Biochemist: The target is a bacterial four-helix bundle protein: MLKNYRELKVWQKSYKLCLDIYHATEGFPKEERYGLSQQIRRAAVSVPSNIAEGYGRRTTQQYIHALYLAYGSLCELETQLMLCHDLKYLESIKHKNLHMSLKETERMLKAPIKSLEALEKSRSS

The starting nanobody, numbered sequentially along its chain, is: QVQLQESGGGLVQAGGSLRLSCAASGSISSFDVMGWYRQAPGKLRELVAAILDGRILEYADSVKGRFTISRDNAKNTVYLQMNSLKAEDTAVYYCNAKGLVDDEVHSYWGQGTQVTVSS

Predicted structure:
């Protein structure tokens, strides 16, 4: 019986990161409304969305695949966050806090991926 | 250091029920995959059931419909409800938990608890 994906700590963390990204980009230049602001928000939304989608999949392999998609979106988000900092769109303190939140989310996403892969390997040997 | 403490094993008549518990504690505050394995005399250890954050990952074919895995994420405790027990379920049951330490997966095992099903 499927449980609600909102109980997943990794989903909760990625969802909060997404909210923090939306708030942090509210003050970006108007010319970025359809540029970097839109791109970083799209990447931020994709992380919890892929986690939730994977939770609903029937097989462990499908779940792992969805989590890897979320991980890819997190890497995209990290790249875009670095750009926001280098372009001076974010104060150093805000950038530091978002970066720390992103790194925590990354660790929390890697853990289930690696643990699921370890489970799969133990069955084939 | 991580410690897994199993409980709930024992002697039970065929058709009966047991509930196994495994509490994980130590330096890791959360585990990703938790599960139950069993090993009968003369047999290889086999996966019985596994769970990730409340999502049931797998049941062994021989226990489907009779065993139920569940997890209390707040307590890092995994349970195995065993109903309609059969003599073939007699084995040492081991709790297993997997977690990430220093970017590497570590697998932790309990000491095992004996389940004996008598006719």

Structural biologist: Every structure and effect on binding here comes from computation, not experiment.

Biochemist: The first candidate is D32G. In CDR1, Asp32 lies against target Ala111, Pro112 and Ser115, hydrogen-bonding to the serine. Does the variant bind less well than the starting design?

Structural biologist: No, it is predicted to bind far better and becomes the running best. Glycine only grazes those residues, but the backbone of binder Val33 now hydrogen-bonds to Ser115, and binder Asp53 bonds to target Tyr63. Removing a charged side chain probably lets the loop settle against the helix.

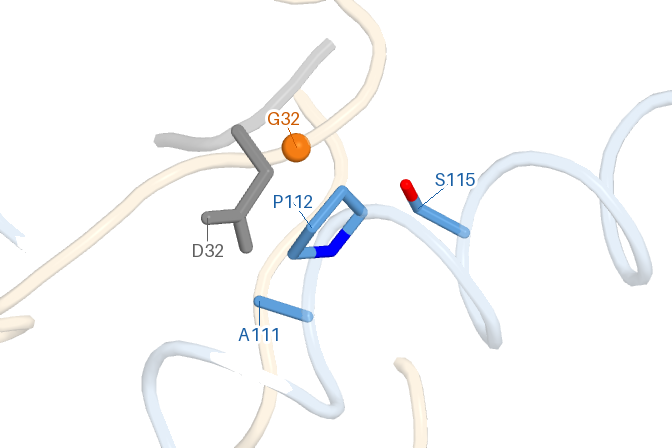
D32G beside target Ala111, Pro112 and Ser115, with the old side chain gray, the new residue orange and the target blue. The close-ups each come from a single predicted structure, whose polar contacts are dashed; the discussion ignores those that don't recur across predictions.

Biochemist: G32D/K98R/L100Y restores the aspartate and alters CDR3, where Lys98 touches target Ser115 and Leu119, and Leu100 touches Lys110, Ala111 and Lys114. Would that make the binder better?

Structural biologist: Probably not; it looks far worse, with no reliable binding arrangement. Asp32 is the natural suspect, given the previous result, though three residues change together.

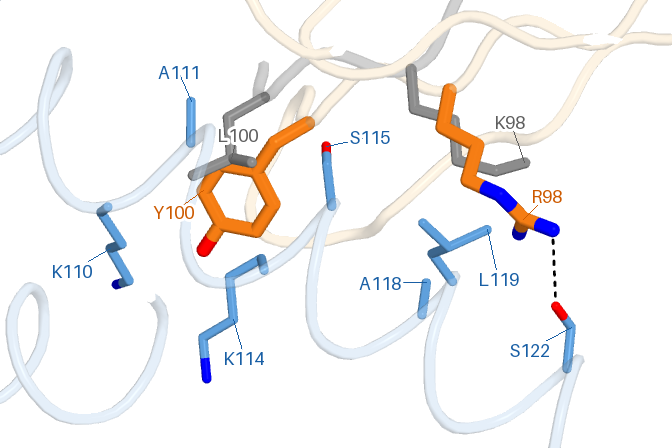
L100Y and K98R near target Lys110, Ala111, Lys114, Ser115 and Leu119.

Biochemist: Binder Ser30 touches target Met108, Val33 rests against Ser115 and Leu116, and Asp103 forms a salt bridge with Lys110 and a backbone hydrogen bond to Lys114. Might S30M/V33A/D103Q weaken binding?

Structural biologist: Yes, the prediction is much weaker, and the complex is uncertain. Trimming the valine and neutralising the aspartate could both contribute.

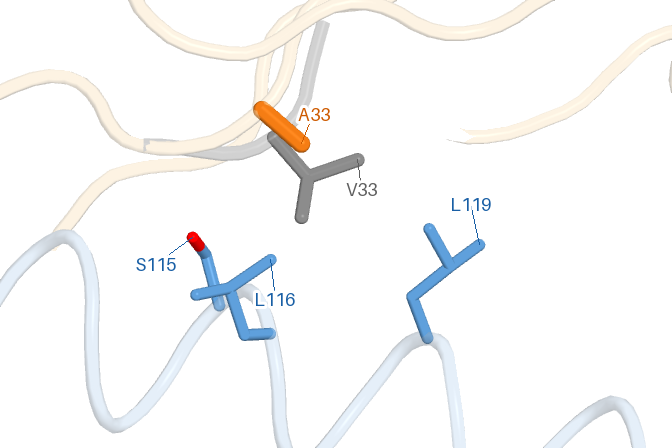
V33A beside target Ser115, Leu116 and Leu119.

Biochemist: In CDR2, Leu52 contacts target Pro112, while Leu57 contacts Thr60 and Leu116. Summarise the consequence of L52Y/L57Q/D103W, which also replaces the salt-bridging aspartate.

Structural biologist: Greatly reduced predicted binding, without a dependable placement. Bulky rings may not fit, and glutamine is a poor substitute in a hydrophobic contact, but I cannot separate these effects.

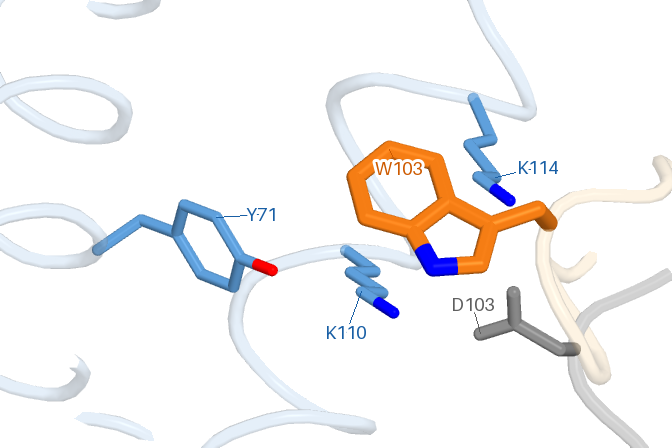
D103W overlaid on the earlier design's pose, near target Tyr71, Lys110 and Lys114.

Biochemist: V33A/L52Q/D103N revisits the binder residues facing target Ser115 and Leu116, Pro112, and Lys110, respectively. Before I order it, does it hurt binding?

Structural biologist: Yes, predicted binding suffers badly. Gln52 hydrogen-bonds to target Ser115 and the Pro112 backbone, and Asn103 to Lys114. However, Ala33 touches Leu119 instead of Leu116, the salt bridge disappears, and binder Asp53 leaves Tyr63. The new hydrogen bonds apparently cannot repay those losses.

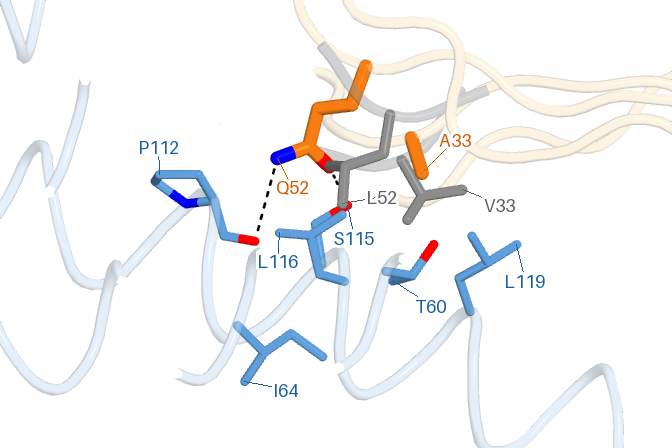
L52Q and V33A near target Pro112, Ser115, Leu116 and Leu119.

Biochemist: Val105 in CDR3 sits against target Lys114, Ser115 and Ala118. Does V105Y bind less well than the running best?

Structural biologist: Yes, less well in the model. Tyrosine keeps Lys114 and Ser115 but loses Ala118, and binder Asp53 again parts from Tyr63. A compact side chain seems to suit this stretch of helix better.

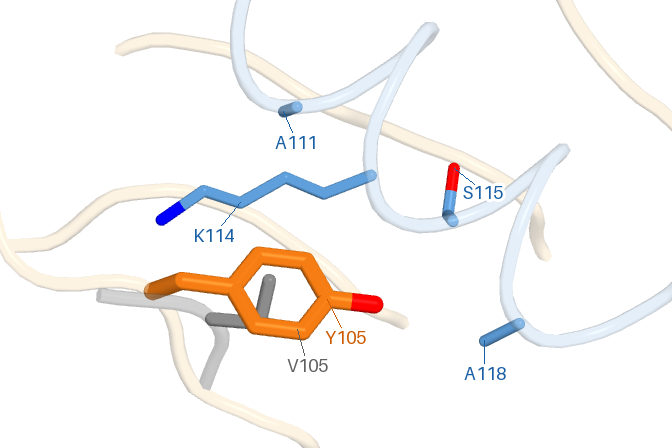
V105Y beside target Lys114, Ser115 and Ala118.

Biochemist: Binder Ser30 touches target Met108, and binder Gly54 has no steady partner. Binder Arg55 lies against target Tyr63 and hydrogen-bonds to the backbone at Gly54, Tyr55 and Arg57 through Thr59. Would S30R/G54F/R55M help?

Structural biologist: Probably not; it looks worse. Arg30 only brushes target Lys9, while Phe54 spreads across Lys3, Asn4, Glu7, Leu8 and Tyr55. Met55 touches target Tyr55 and Tyr63 but cannot donate arginine's hydrogen bonds, a loss that may outweigh the added surface.

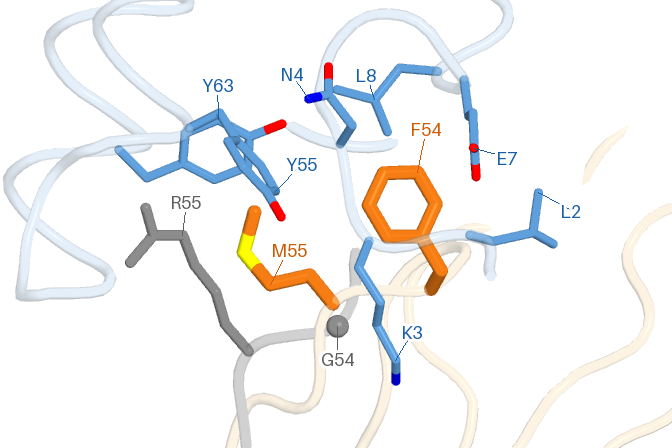
R55M and G54F near target Asn4, Glu7, Leu8, Tyr55 and Tyr63.

Biochemist: Binder Ser29 grazes target Met108, Lys98 touches Ser115 and Leu119, and Leu100 touches Lys110, Ala111 and Lys114. I wonder whether S29T/K98R/L100Y makes a weaker binder.

Structural biologist: Not weaker; predicted to be stronger, in fact, and it becomes the running best. Thr29 stays peripheral, Arg98 and Tyr100 keep their predecessors' partners, and binder Asp103 loses its bonds to the lysines. The contacts don't explain the gain, although a ring may cover the lysines' hydrocarbon stems well. Since this CDR3 pair works alongside Gly32, Asp32 probably caused the earlier setback.

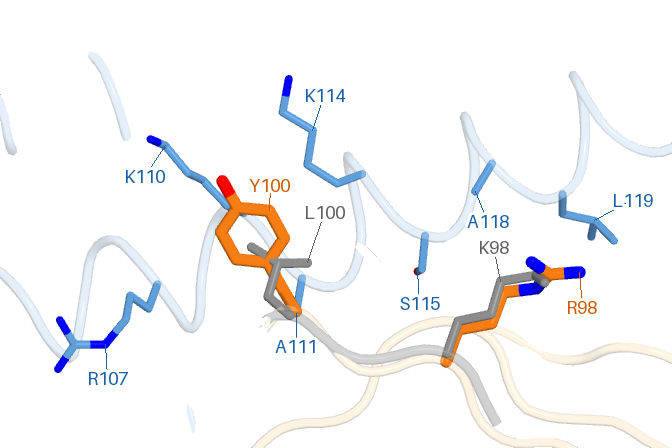
L100Y and K98R near target Lys110, Ala111, Lys114, Ser115 and Leu119.

Biochemist: Binder Arg55 bonds to the target backbone around Arg57, Glu58 forms a salt bridge with Arg123, and Tyr100 covers Lys110, Ala111 and Lys114. Summarise the effect of R55Y/E58Q/Y100F.

Structural biologist: Sharply reduced binding is predicted, with no trustworthy docking. The binder gives up two interacting charges and a hydroxyl at once, so the cause is unresolved.

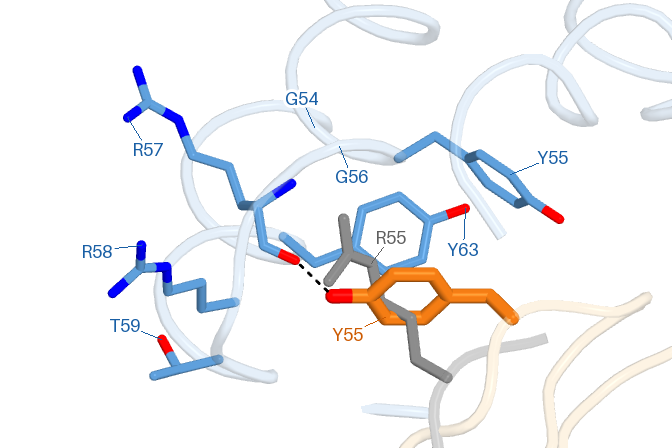
R55Y near target Gly54, Tyr55, Arg57, Arg58 and Tyr63.

Biochemist: Binder Leu57 contacts target Thr60 and Leu116, Glu58 pairs with Arg123, and Tyr100 lies along Lys110 and Lys114. Before L57G/E58D/Y100R goes on the order sheet, does it hurt?

Structural biologist: Yes, expected binding drops steeply, and the placement is unreliable. Plausibly, glycine forfeits a hydrophobic contact, aspartate has too little reach, or arginine is repelled by the lysines.

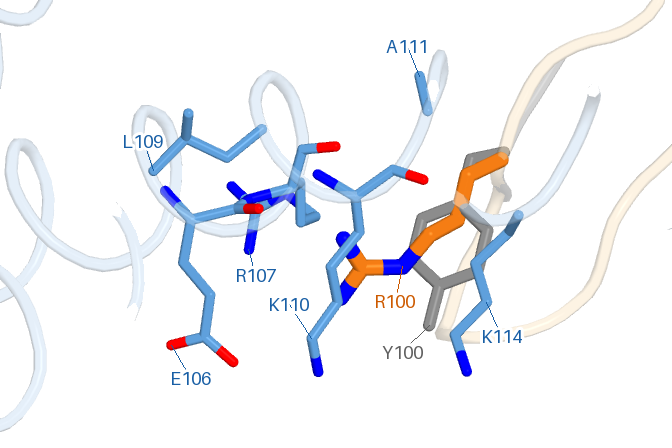
Y100R overlaid on the earlier design's pose, near target Arg107, Lys110, Ala111 and Lys114.

Biochemist: Binder Ser30 meets target Met108, Gly32 skims the helix around Pro112, and Leu52 touches Pro112 and Leu116. Does S30I/G32Q/L52V bind less well than the running best?

Structural biologist: Yes, it is predicted to, and the binder shifts. Ile30 has no steady contact, and Val52 trades Pro112 for Tyr63. Gln32 reaches Pro112, Ser115 and Leu116, while binder Val33 loses its hold on the latter two. A side chain at 32 seems to compete with Val33.

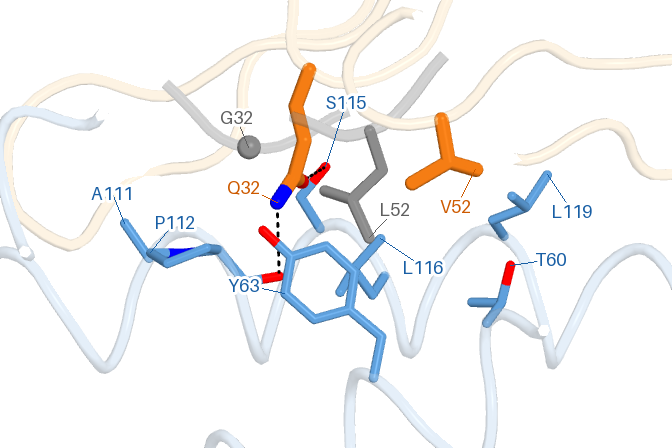
L52V and G32Q near target Tyr63, Pro112, Ser115 and Leu116.

Biochemist: Binder Thr29 brushes target Lys9, Glu104 and Met108. Asp53 touches Leu8 and hydrogen-bonds to Tyr63, and Arg55 grips the backbone around Arg57. Would T29V/D53T/R55M improve matters?

Structural biologist: Probably not; it looks far worse, and no convincing complex emerges. Both candidates with Met55 fall behind, consistent with that position needing a hydrogen-bond donor, though neither isolates it.

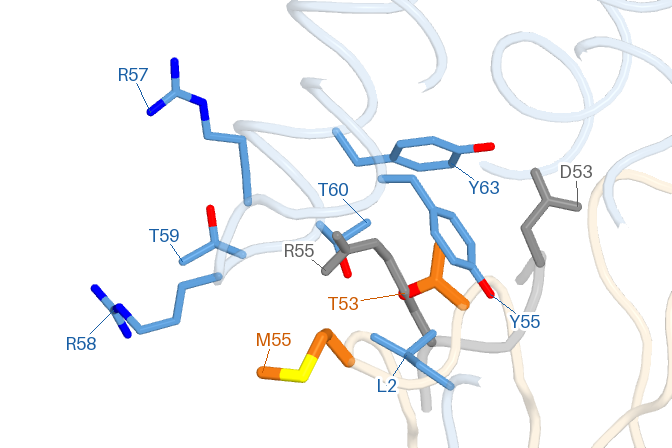
R55M and D53T overlaid on the earlier design's pose, near target Tyr55, Arg57 and Tyr63.

Biochemist: Binder Thr29 is at the interface's edge, Leu52 touches target Pro112 and Leu116, and His106 in CDR3 has no steady partner. Could you tell me whether T29D/L52V/H106R weakens binding?

Structural biologist: Yes, it is modelled as weaker. Asp29 just brushes target Lys9, and Arg106 stays uninvolved. Val52 again exchanges Pro112 for Tyr63, and binder Arg55 loses its bond to target Gly54. Leucine's extra reach may matter.

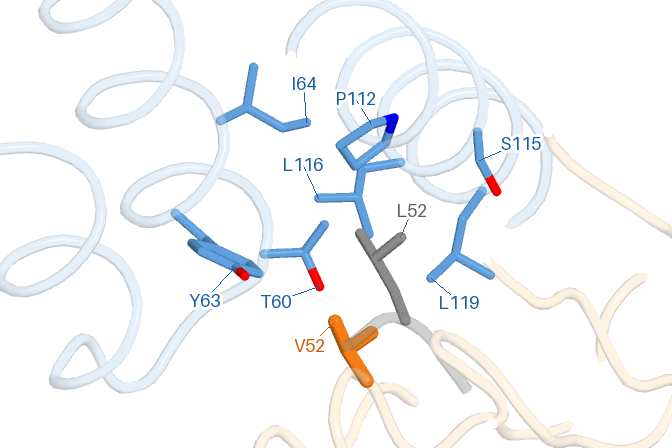
L52V near target Tyr63, Pro112 and Leu116.

Biochemist: Phe31 in CDR1 makes only glancing contact with target Ala111. Summarise the consequence of F31Y.

Structural biologist: Greatly reduced predicted binding. Tyrosine makes the same faint contact, so the interface offers no explanation. The hydroxyl might disturb the loop itself, but that is speculation.

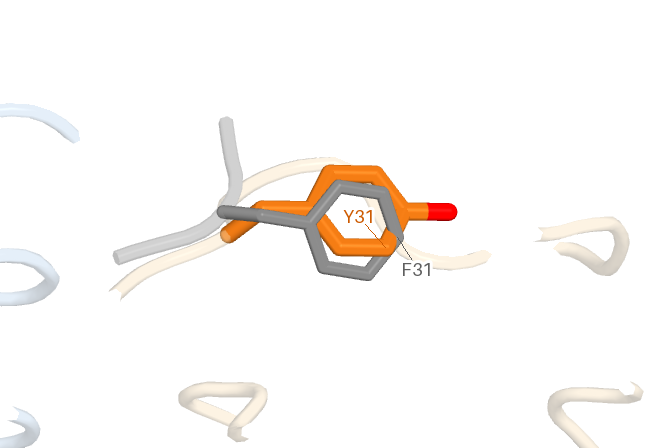
F31Y, with no target residue close enough to be drawn.

Biochemist: Binder Thr29 brushes target Met108 and its surroundings, Gly54 grazes Leu2, and Leu57 touches Thr60 and Leu116. Before I order T29V/G54Q/L57V, does it hurt?

Structural biologist: Yes, predicted binding suffers heavily. Val29 has no steady contact, Gln54 touches target Lys3, and Val57 keeps Leu116 but loses Thr60. Binder Asp53 also loses packing against Tyr63. Shortening the leucine may loosen CDR2, though these modest changes hardly explain so large a drop.

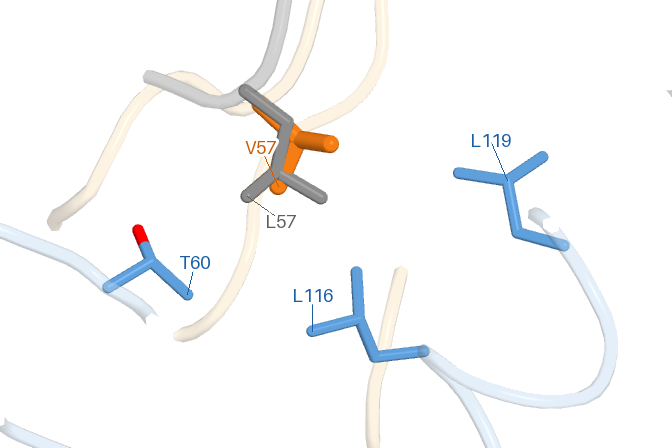
L57V near target Thr60, Leu116 and Leu119.

Biochemist: Binder Gly54 grazes target Leu2, Arg55 touches Tyr63 and bonds to the backbone around Arg57, and Gly99 in CDR3 has no steady partner. Does G54N/R55K/G99V bind less well than the running best?

Structural biologist: No, it is predicted to bind better and takes over as the running best, in a shifted position. Asn54 hydrogen-bonds to target Glu7, Tyr55 and the Asn4 backbone. Lys55 keeps backbone bonds to Tyr55 and Arg57 and lies against Tyr55 and Tyr63, although binder Asp53 leaves Tyr63. Val99 makes no steady contact. The polar network plausibly helps, but no substitution earns the credit alone.

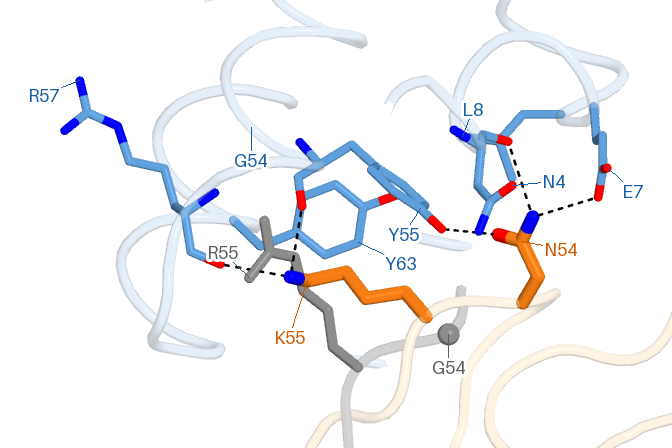
R55K and G54N near target Asn4, Glu7, Tyr55, Arg57 and Tyr63.

Biochemist: Binder Leu52 touches target Pro112 and Leu116, and Asp53 touches Leu8. Arg98 lies against Ala118 and Leu119 and hydrogen-bonds to Ser122. Would L52I/D53M/R98W make the binder better?

Structural biologist: Probably not; it looks far worse. Ile52 keeps its partners and Met53 adds Pro112, but Trp98 retains only Ala118. A rigid ring may be unable to follow the helix as arginine does, though the other substitutions could contribute.

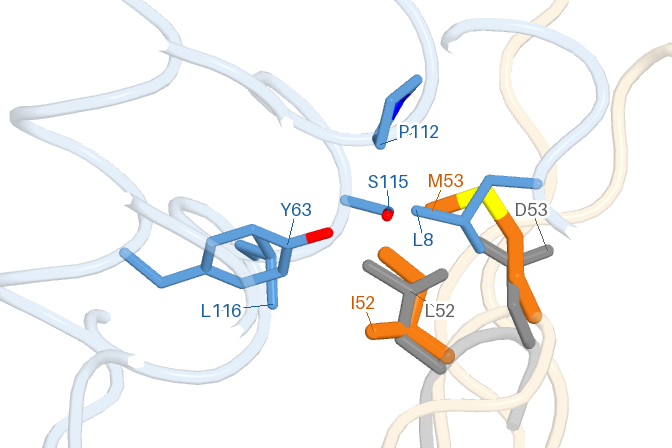
L52I and D53M near target Leu8, Pro112 and Leu116.

Biochemist: Which design is best overall?

Structural biologist: The one carrying S29T/D32G/G54N/R55K/K98R/G99V/L100Y. Its modelled interface is confident, and it is predicted to bind far better than the start: QVQLQESGGGLVQAGGSLRLSCAASGSITSFGVMGWYRQAPGKLRELVAAILDNKILEYADSVKGRFTISRDNAKNTVYLQMNSLKAEDTAVYYCNARVYVDDEVHSYWGQGTQVTVSS

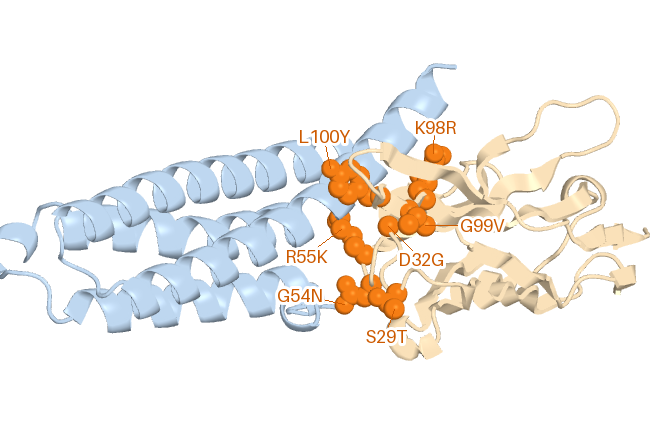
The final complex, with the target pale blue, the binder pale orange and the side chains that differ from the start as orange spheres.

Biochemist: What does this target want from a binder?

Structural biologist: The predictions favor a close fit along the target helix from Lys110 to Ser122. Glycine at binder position 32 is the best-supported choice, apparently letting the Val33 backbone reach Ser115. Binder Val33, Leu52 and Leu57 surround target Leu116, and compact Val105 meets Lys114 and Ala118. Binder Arg98 runs along Ala118 and Leu119 to Ser122, Tyr100 covers the target lysines, and Asp103 pairs with Lys110 again in the final model.

At the neighbouring patch, they favor polar residues in CDR2: Asn54 toward target Asn4, Glu7 and Tyr55, and lysine or arginine at 55 to donate hydrogen bonds to the target backbone.

They disfavor aspartate at 32 and tyrosine at 31 or 105. Less certainly, because those substitutions come in groups, they disfavor shrinking the hydrophobic residues at 33, 52 and 57, or removing the charges at 55, 98 and 103.